# Reading a minibinder's interface with spermidine acetyltransferase

The target, spermidine acetyltransferase: MIRLEAITKDNFQECIYLDIEEDQKKFVAANIYSIAGAYVALTNKDFIPMIYAIYYKDIMVGFIAMSYELENGAYYYDVYRFMIDKRYQNKGYGKEALQKALEIIRTYPHGKASVVKVIYTKDNLKAKKIYESIGFKDTGSVNSDGEIIAQLHL

The starting minibinder, 93 residues long: SSMTDEERLEVLRELLDKIENMDDDDEILELIREVIEENKDPDLQRLLKAIEDIFVSSGADKKTVVAKFIKALIDILENGLFSSLFRKYRTVL

Modelled complex:
Amino acid sequence: MIRLEAITKDNFQECIYLDIEEDQKKFVAANIYSIAGAYVALTNKDFIPMIYAIYYKDIMVGFIAMSYELENGAYYYDVYRFMIDKRYQNKGYGKEALQKALEIIRTYPHGKASVVKVIYTKDNLKAKKIYESIGFKDTGSVNSDGEIIAQLHL
Amino acid sequence: SSMTDEERLEVLRELLDKIENMDDDDEILELIREVIEENKDPDLQRLLKAIEDIFVSSGADKKTVVAKFIKALIDILENGLFSSLFRKYRTVL
Repeated sequence: MIRLEAITKDNFQECIYLDIEEDQKKFVAANIYSIAGAYVALTNKDFIPMIYAIYYKDIMVGFIAMSYELENGAYYYDVYRFMIDKRYQNKGYGKEALQKALEIIRTYPHGKASVVKVIYTKDNLKAKKIYESIGFKDTGSVNSDGEIIAQLHL
Repeated sequence: SSMTDEERLEVLRELLDKIENMDDDDEILELIREVIEENKDPDLQRLLKAIEDIFVSSGADKKTVVAKFIKALIDILENGLFSSLFRKYRTVL
């Protein structure tokens, strides 16, 4: 069973050493950068971060970072980083982790929102397939870098 | 707090520069703690205490890990969390 645990000083080092294949590094930033972003967000009050290590049977297999954000007068939840370590990919852990993350989001820990958003590049076919299998729908919009914006209604 | 974002950045840049020119982990930790004591701004304190925690809890390569974290903080503070630099590169499963 997949479980999510908050990032703490006790699991931080293992998390930053999680790794992906070299040809995948174009799809996700390093975990240390994503964790630094959470601290900056808290400092600047830009969004409320929710960052977790992903475990299967007491093995850390990945990392997921989420946020509660305000845009154009509406609050939403967002998944801003999500990775599974190369040793544990293709085992369904990404889908299970996202389902657990949605369970947390549906408790509205920082406030009500209508949607969860994800963003992925057009060529990231594995991410696209997993997000669609959970029920995320392409909004028809892209960000300033041409990445697909998809959402799931809460 | 009356401290500006640029003033916070300058503290972080100076800390990074000093750490990169040091080799002794005990001296680096003392520097981090000195900077924490010298700077009472609550927002900067949050970042400095995270820097201390990461240094203390890192096993090998304490200097390298903490320098990488400070560089990430500086980059994100300079470019913003809503910039394309931070918002790209989201998912590998």

Binder helices 3 and 4 rest on a helical face of the target that includes F12, Y33, Y39 and T43. The binder's C-terminal tail reaches along the target strand around Y80 to I84.

All structures and effects on binding here come from computation, not experiment. Each round mutates the parent, the best design so far, and only a predicted gain is carried forward. Mutations always name binder residues.

## The helical face and the tail

Problem: Is the R8M variant, changed in helix 1, predicted to be a stronger binder than the starting design, or a weaker one?

Solution: A stronger one, and it becomes the parent. R8 has no lasting contact, whereas M8 packs against target T43, which binder L47 stops touching. Methionine's flexible, nonpolar chain plausibly suits the threonine's methyl group.

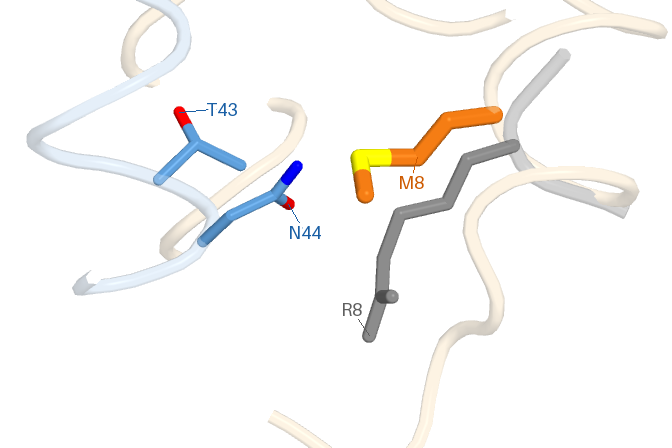
R8M beside target T43 and N44, with the old side chain gray, the new one orange and target residues blue. Dashes in these pictures mark polar contacts in a single prediction; the discussion ignores those that don't recur across predictions.

Problem: With L85Y and R90F in the tail, does the modelled binder hold on as well as before?

Solution: No, far less well. Position 85 contributes little either way. Binder R90, however, forms a salt bridge with target D78 and a hydrogen bond to the backbone of target V79. Phenylalanine can make neither, and the tail's backbone pairing shifts, making R90F the likelier cause.

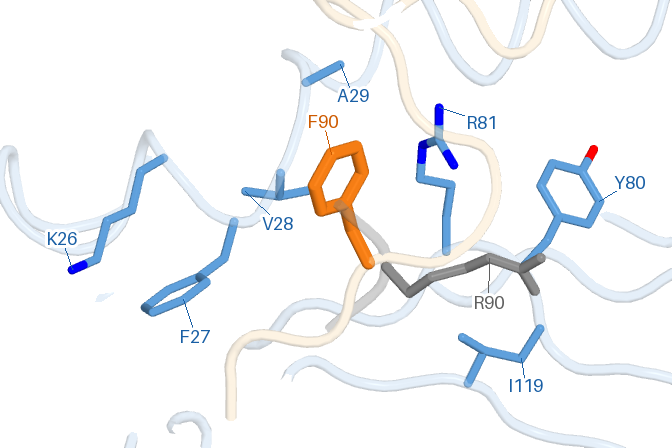
R90F among target F27, V28, Y80 and R81.

Problem: If we introduce A50L in helix 3 and K88R in the tail, should we expect improvement?

Solution: No, expect a decline. R88 settles against target D145 and E147, which lysine only grazes, and L50 keeps alanine's contact with target Y39. But binder F69 loses Y39, and M8 and R46 also lose contacts. The bulkier leucine may displace its neighbours.

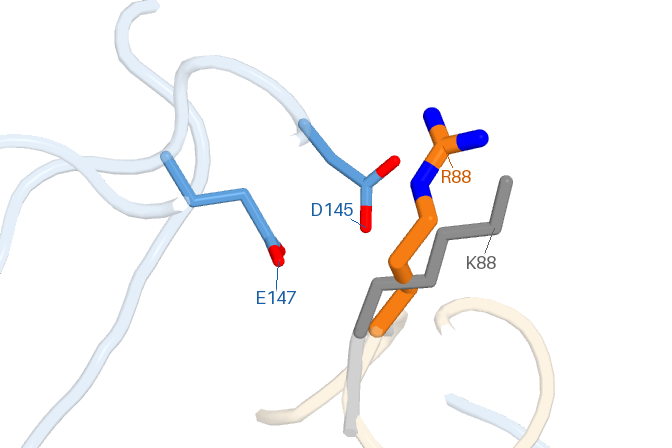
K88R near target D145 and E147.

Problem: Is predicted binding worse or better with L73E in helix 4 and F82W in the tail?

Solution: Far worse. Binder L73 packs against target A36, while glutamate only skims that nonpolar patch, where a charge is probably unwelcome. W82 also gives up phenylalanine's contact with target D46. Either mutation could be responsible.

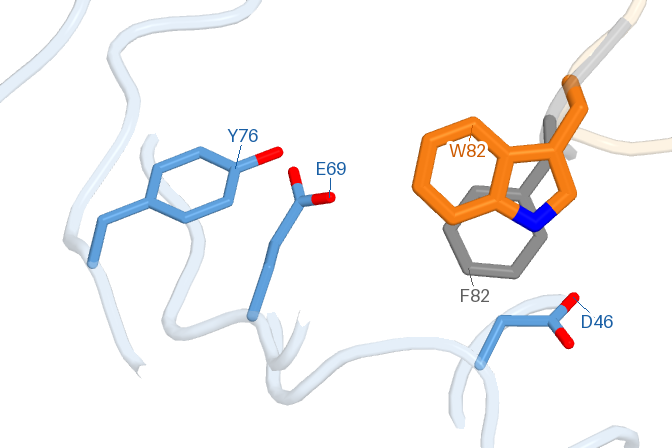
F82W with target D46, E69 and Y76.

## The loop after helix 3 and the tail

Problem: Is a gain, a loss or no change predicted from G59N, in the loop after helix 3, with F82G?

Solution: A gain, and both mutations enter the parent. N59 keeps glycine's backbone hydrogen bond to target Q13, while G82 drops the contact with target D46. These contacts do not explain the gain, though evidently the binder can spare that aromatic ring.

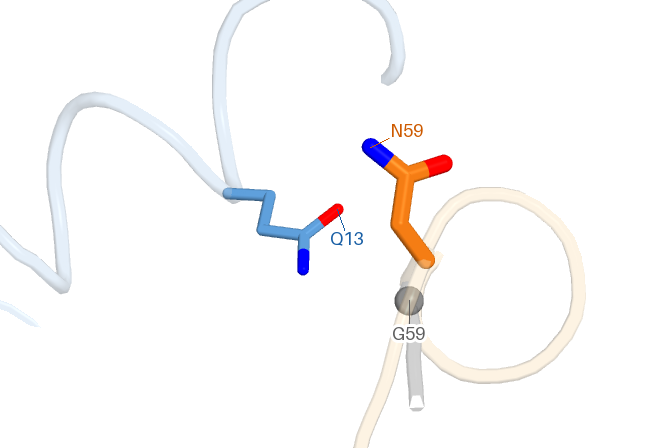
G59N beside target Q13.

Problem: Do I54V in helix 3 and L93H at the tail's tip make a stronger or a weaker predicted binder?

Solution: A weaker one. V54 still touches target F12. Binder L93 sits among target F82, M83, I84 and I130; histidine loses M83 and reaches G94 and A127. Its polar ring may suit this greasy pocket poorly. Binder R90 also loses its bond to target V79.

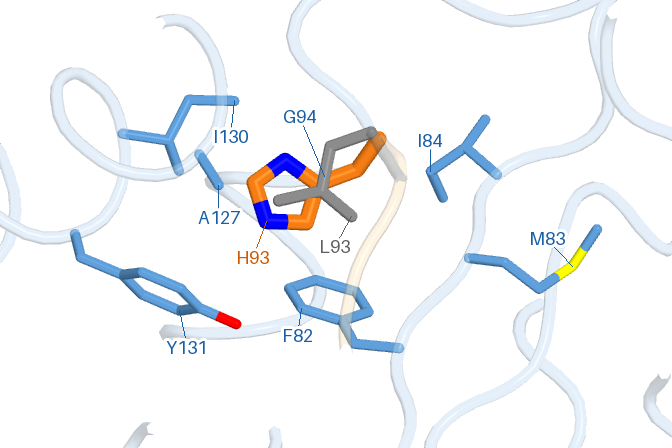
L93H among target F82, M83, I84 and I130.

## Along the tail

Problem: Is the variant with K88Y and R90Y expected to grip the target as well as the parent?

Solution: No, less well. Position 88 makes only glancing contact before and after. Y90 preserves the backbone pairing and the packing against target Y80 and I119, but loses the links to target D78 and V79. Packing alone seems a poor substitute for arginine's polar bonds.

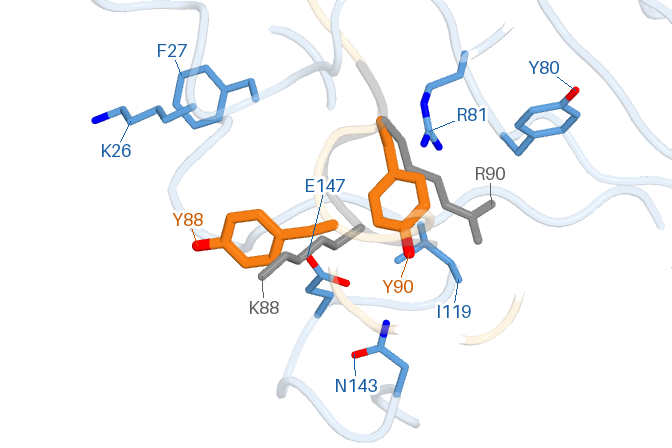
R90Y and K88Y near target Y80, R81, I119 and E147.

Problem: Should we expect L81T and V92L to improve the binder?

Solution: No, expect no meaningful change. T81 trades leucine's contact with target G37 for a hydrogen bond to target D46. L92 keeps all of valine's partners, including target I20, F27 and V28. The exchanges may each be neutral, or they may cancel.

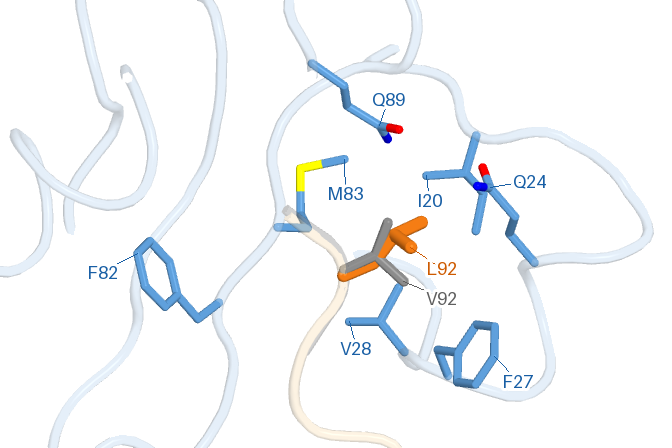
V92L among target I20, Q24, F27 and V28.

Problem: Is computed binding worse or better with F86Y?

Solution: Worse. Both rings pack against target Y33, G37, F47 and Y80, but binder R90 again loses its bond to target V79. The added hydroxyl gains no hydrogen bond to the target and may nudge the tail out of position.

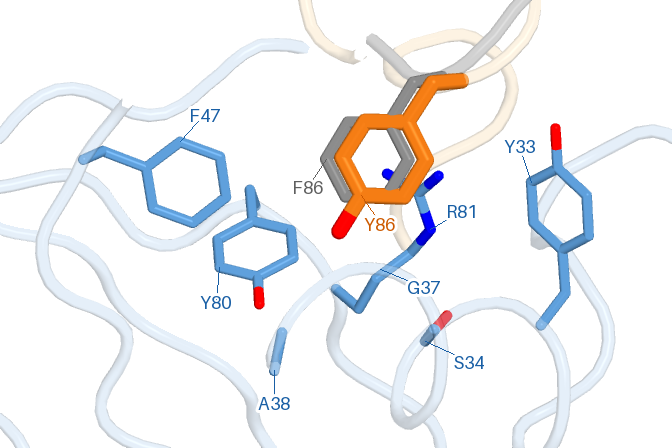
F86Y among target Y33, G37, F47 and Y80.

## Helix 3 and the loops

Problem: What is the prediction for S58M, just after helix 3, with L81T: gain, loss or no change?

Solution: A gain, and the parent takes both. Binder S58 only brushes target Q13, but methionine spreads across target F12, Q13, I16 and Y17. T81 again bonds to target D46. Since L81T brought no gain in its earlier pairing, the new hydrophobic packing is the likelier source, though neither mutation is tested alone.

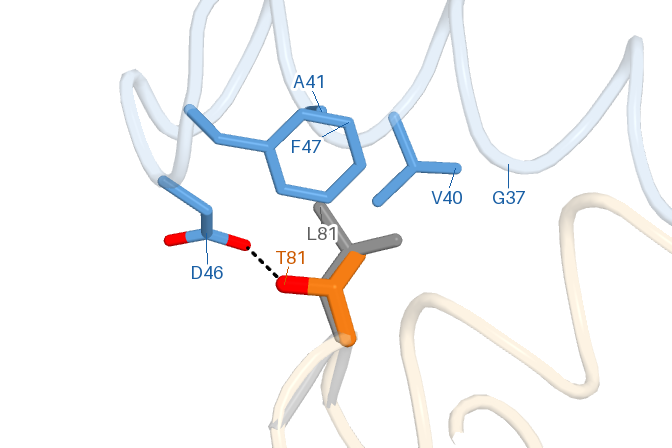
L81T beside target V40, D46 and F47.

Problem: With L47V in helix 3 and M58Q, is the predicted binder stronger or weaker?

Solution: Weaker. The shorter V47 no longer reaches target Y39, and Q58 retains only target Q13. Glutamine is about as long as methionine, so this patch appears to need nonpolar character as well as reach, though L47V may share the cost.

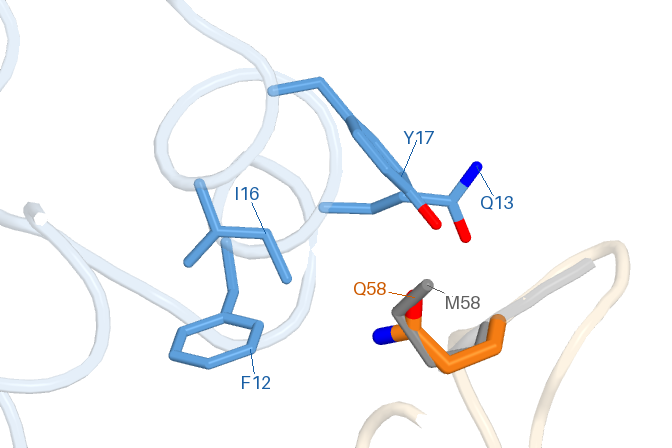
M58Q facing target F12, Q13, I16 and Y17.

Problem: With D43W in helix 3 and R90K, does the modelled binder still hold on as well?

Solution: No, far less well. W43 adds contact with target N44, but binder D5 and M8 lose their contacts with target N44 and T43, perhaps through crowding. K90 keeps the salt bridge to target D78 yet loses the bond to target V79. Charge alone may not replace arginine, although tryptophan could also account for the drop.

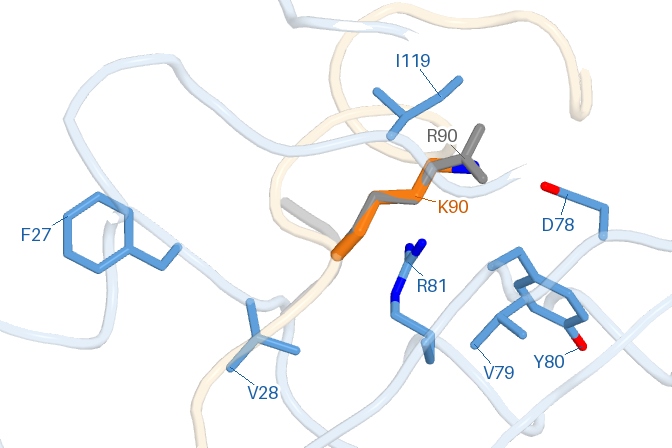
R90K near target D78, V79 and Y80.

Problem: If we introduce L47M and N59T, should we expect improvement?

Solution: No, expect much the same binding. M47 loosens leucine's contact with target Y39, while T59 adds a side-chain hydrogen bond to target Q13. A small loss may offset a small gain.

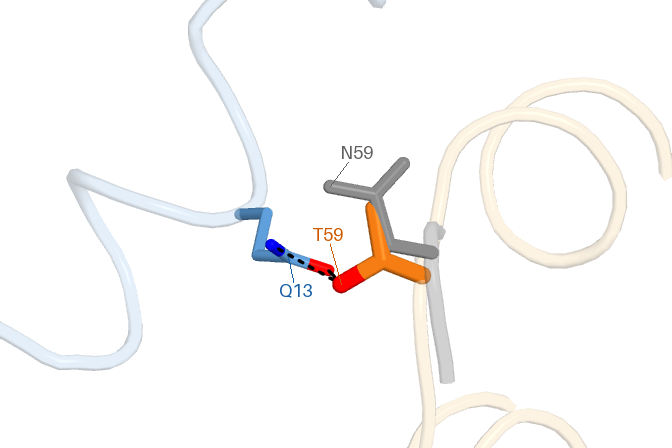
N59T beside target Q13.

Problem: Is predicted binding worse or better with I54V alone?

Solution: Neither; it is essentially unchanged. Valine, one carbon smaller, still packs against target F12. Although the parent has since changed, this points to L93H as the cause of the earlier pair's decline.

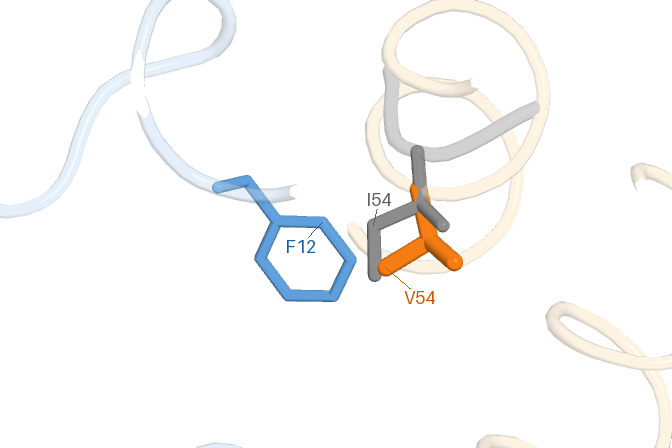
I54V against target F12.

Problem: Is a gain, a loss or no change expected from A50L with T81H?

Solution: A large loss. H81 bonds to target N44, but gives up threonine's packing against target V40 and F47 and its hydrogen bond to D46. L50 still touches target Y39, while binder R46 loses its hold on target Y39, L42 and T43. Both variants with A50L decline, but neither isolates it.

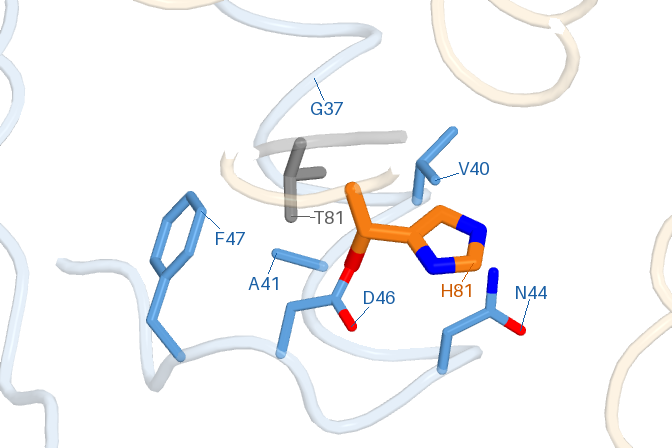
T81H among target V40, N44, D46 and F47.

## The whole interface

The best design carries R8M, S58M, G59N, L81T and F82G. It is predicted to bind far better than the starting design, with a confidently modelled interface.

Its sequence: SSMTDEEMLEVLRELLDKIENMDDDDEILELIREVIEENKDPDLQRLLKAIEDIFVSMNADKKTVVAKFIKALIDILENGTGSSLFRKYRTVL

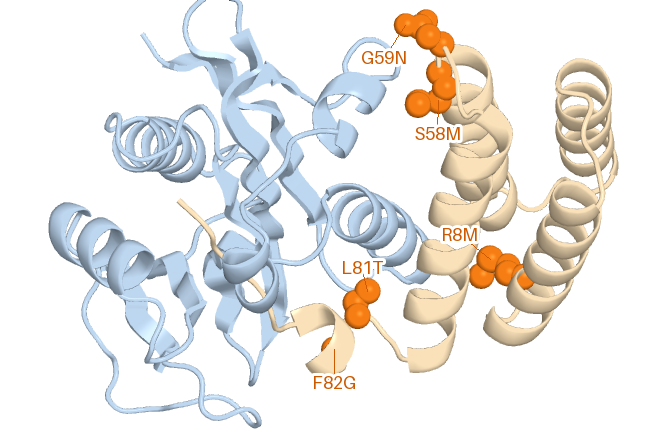
The final complex, with the target pale blue, the binder pale orange and side chains that differ from the start as orange spheres.

The predictions favor a tail whose backbone pairs with target F27, A29, F82 and I84. Along that tail, they favor phenylalanine at binder position 86, valine or leucine at 92, and leucine in the hydrophobic pocket at 93. Arginine at 90 links target D78 and V79, and every variant that loses the V79 bond is predicted to bind worse.

On the helical face, they favor nonpolar side chains: methionine at binder positions 8 and 58, isoleucine or valine at 54, and leucine at 73, alongside the untested F69 and I76. Threonine or leucine suits position 81, and 82 needs no side chain.

They disfavor tyrosine at 86. More tentatively, because these mutations come in pairs, they argue against replacing R90, adding bulk at 43 or 50, placing histidine at 81 or 93, and putting glutamine at 58 or a charge at 73.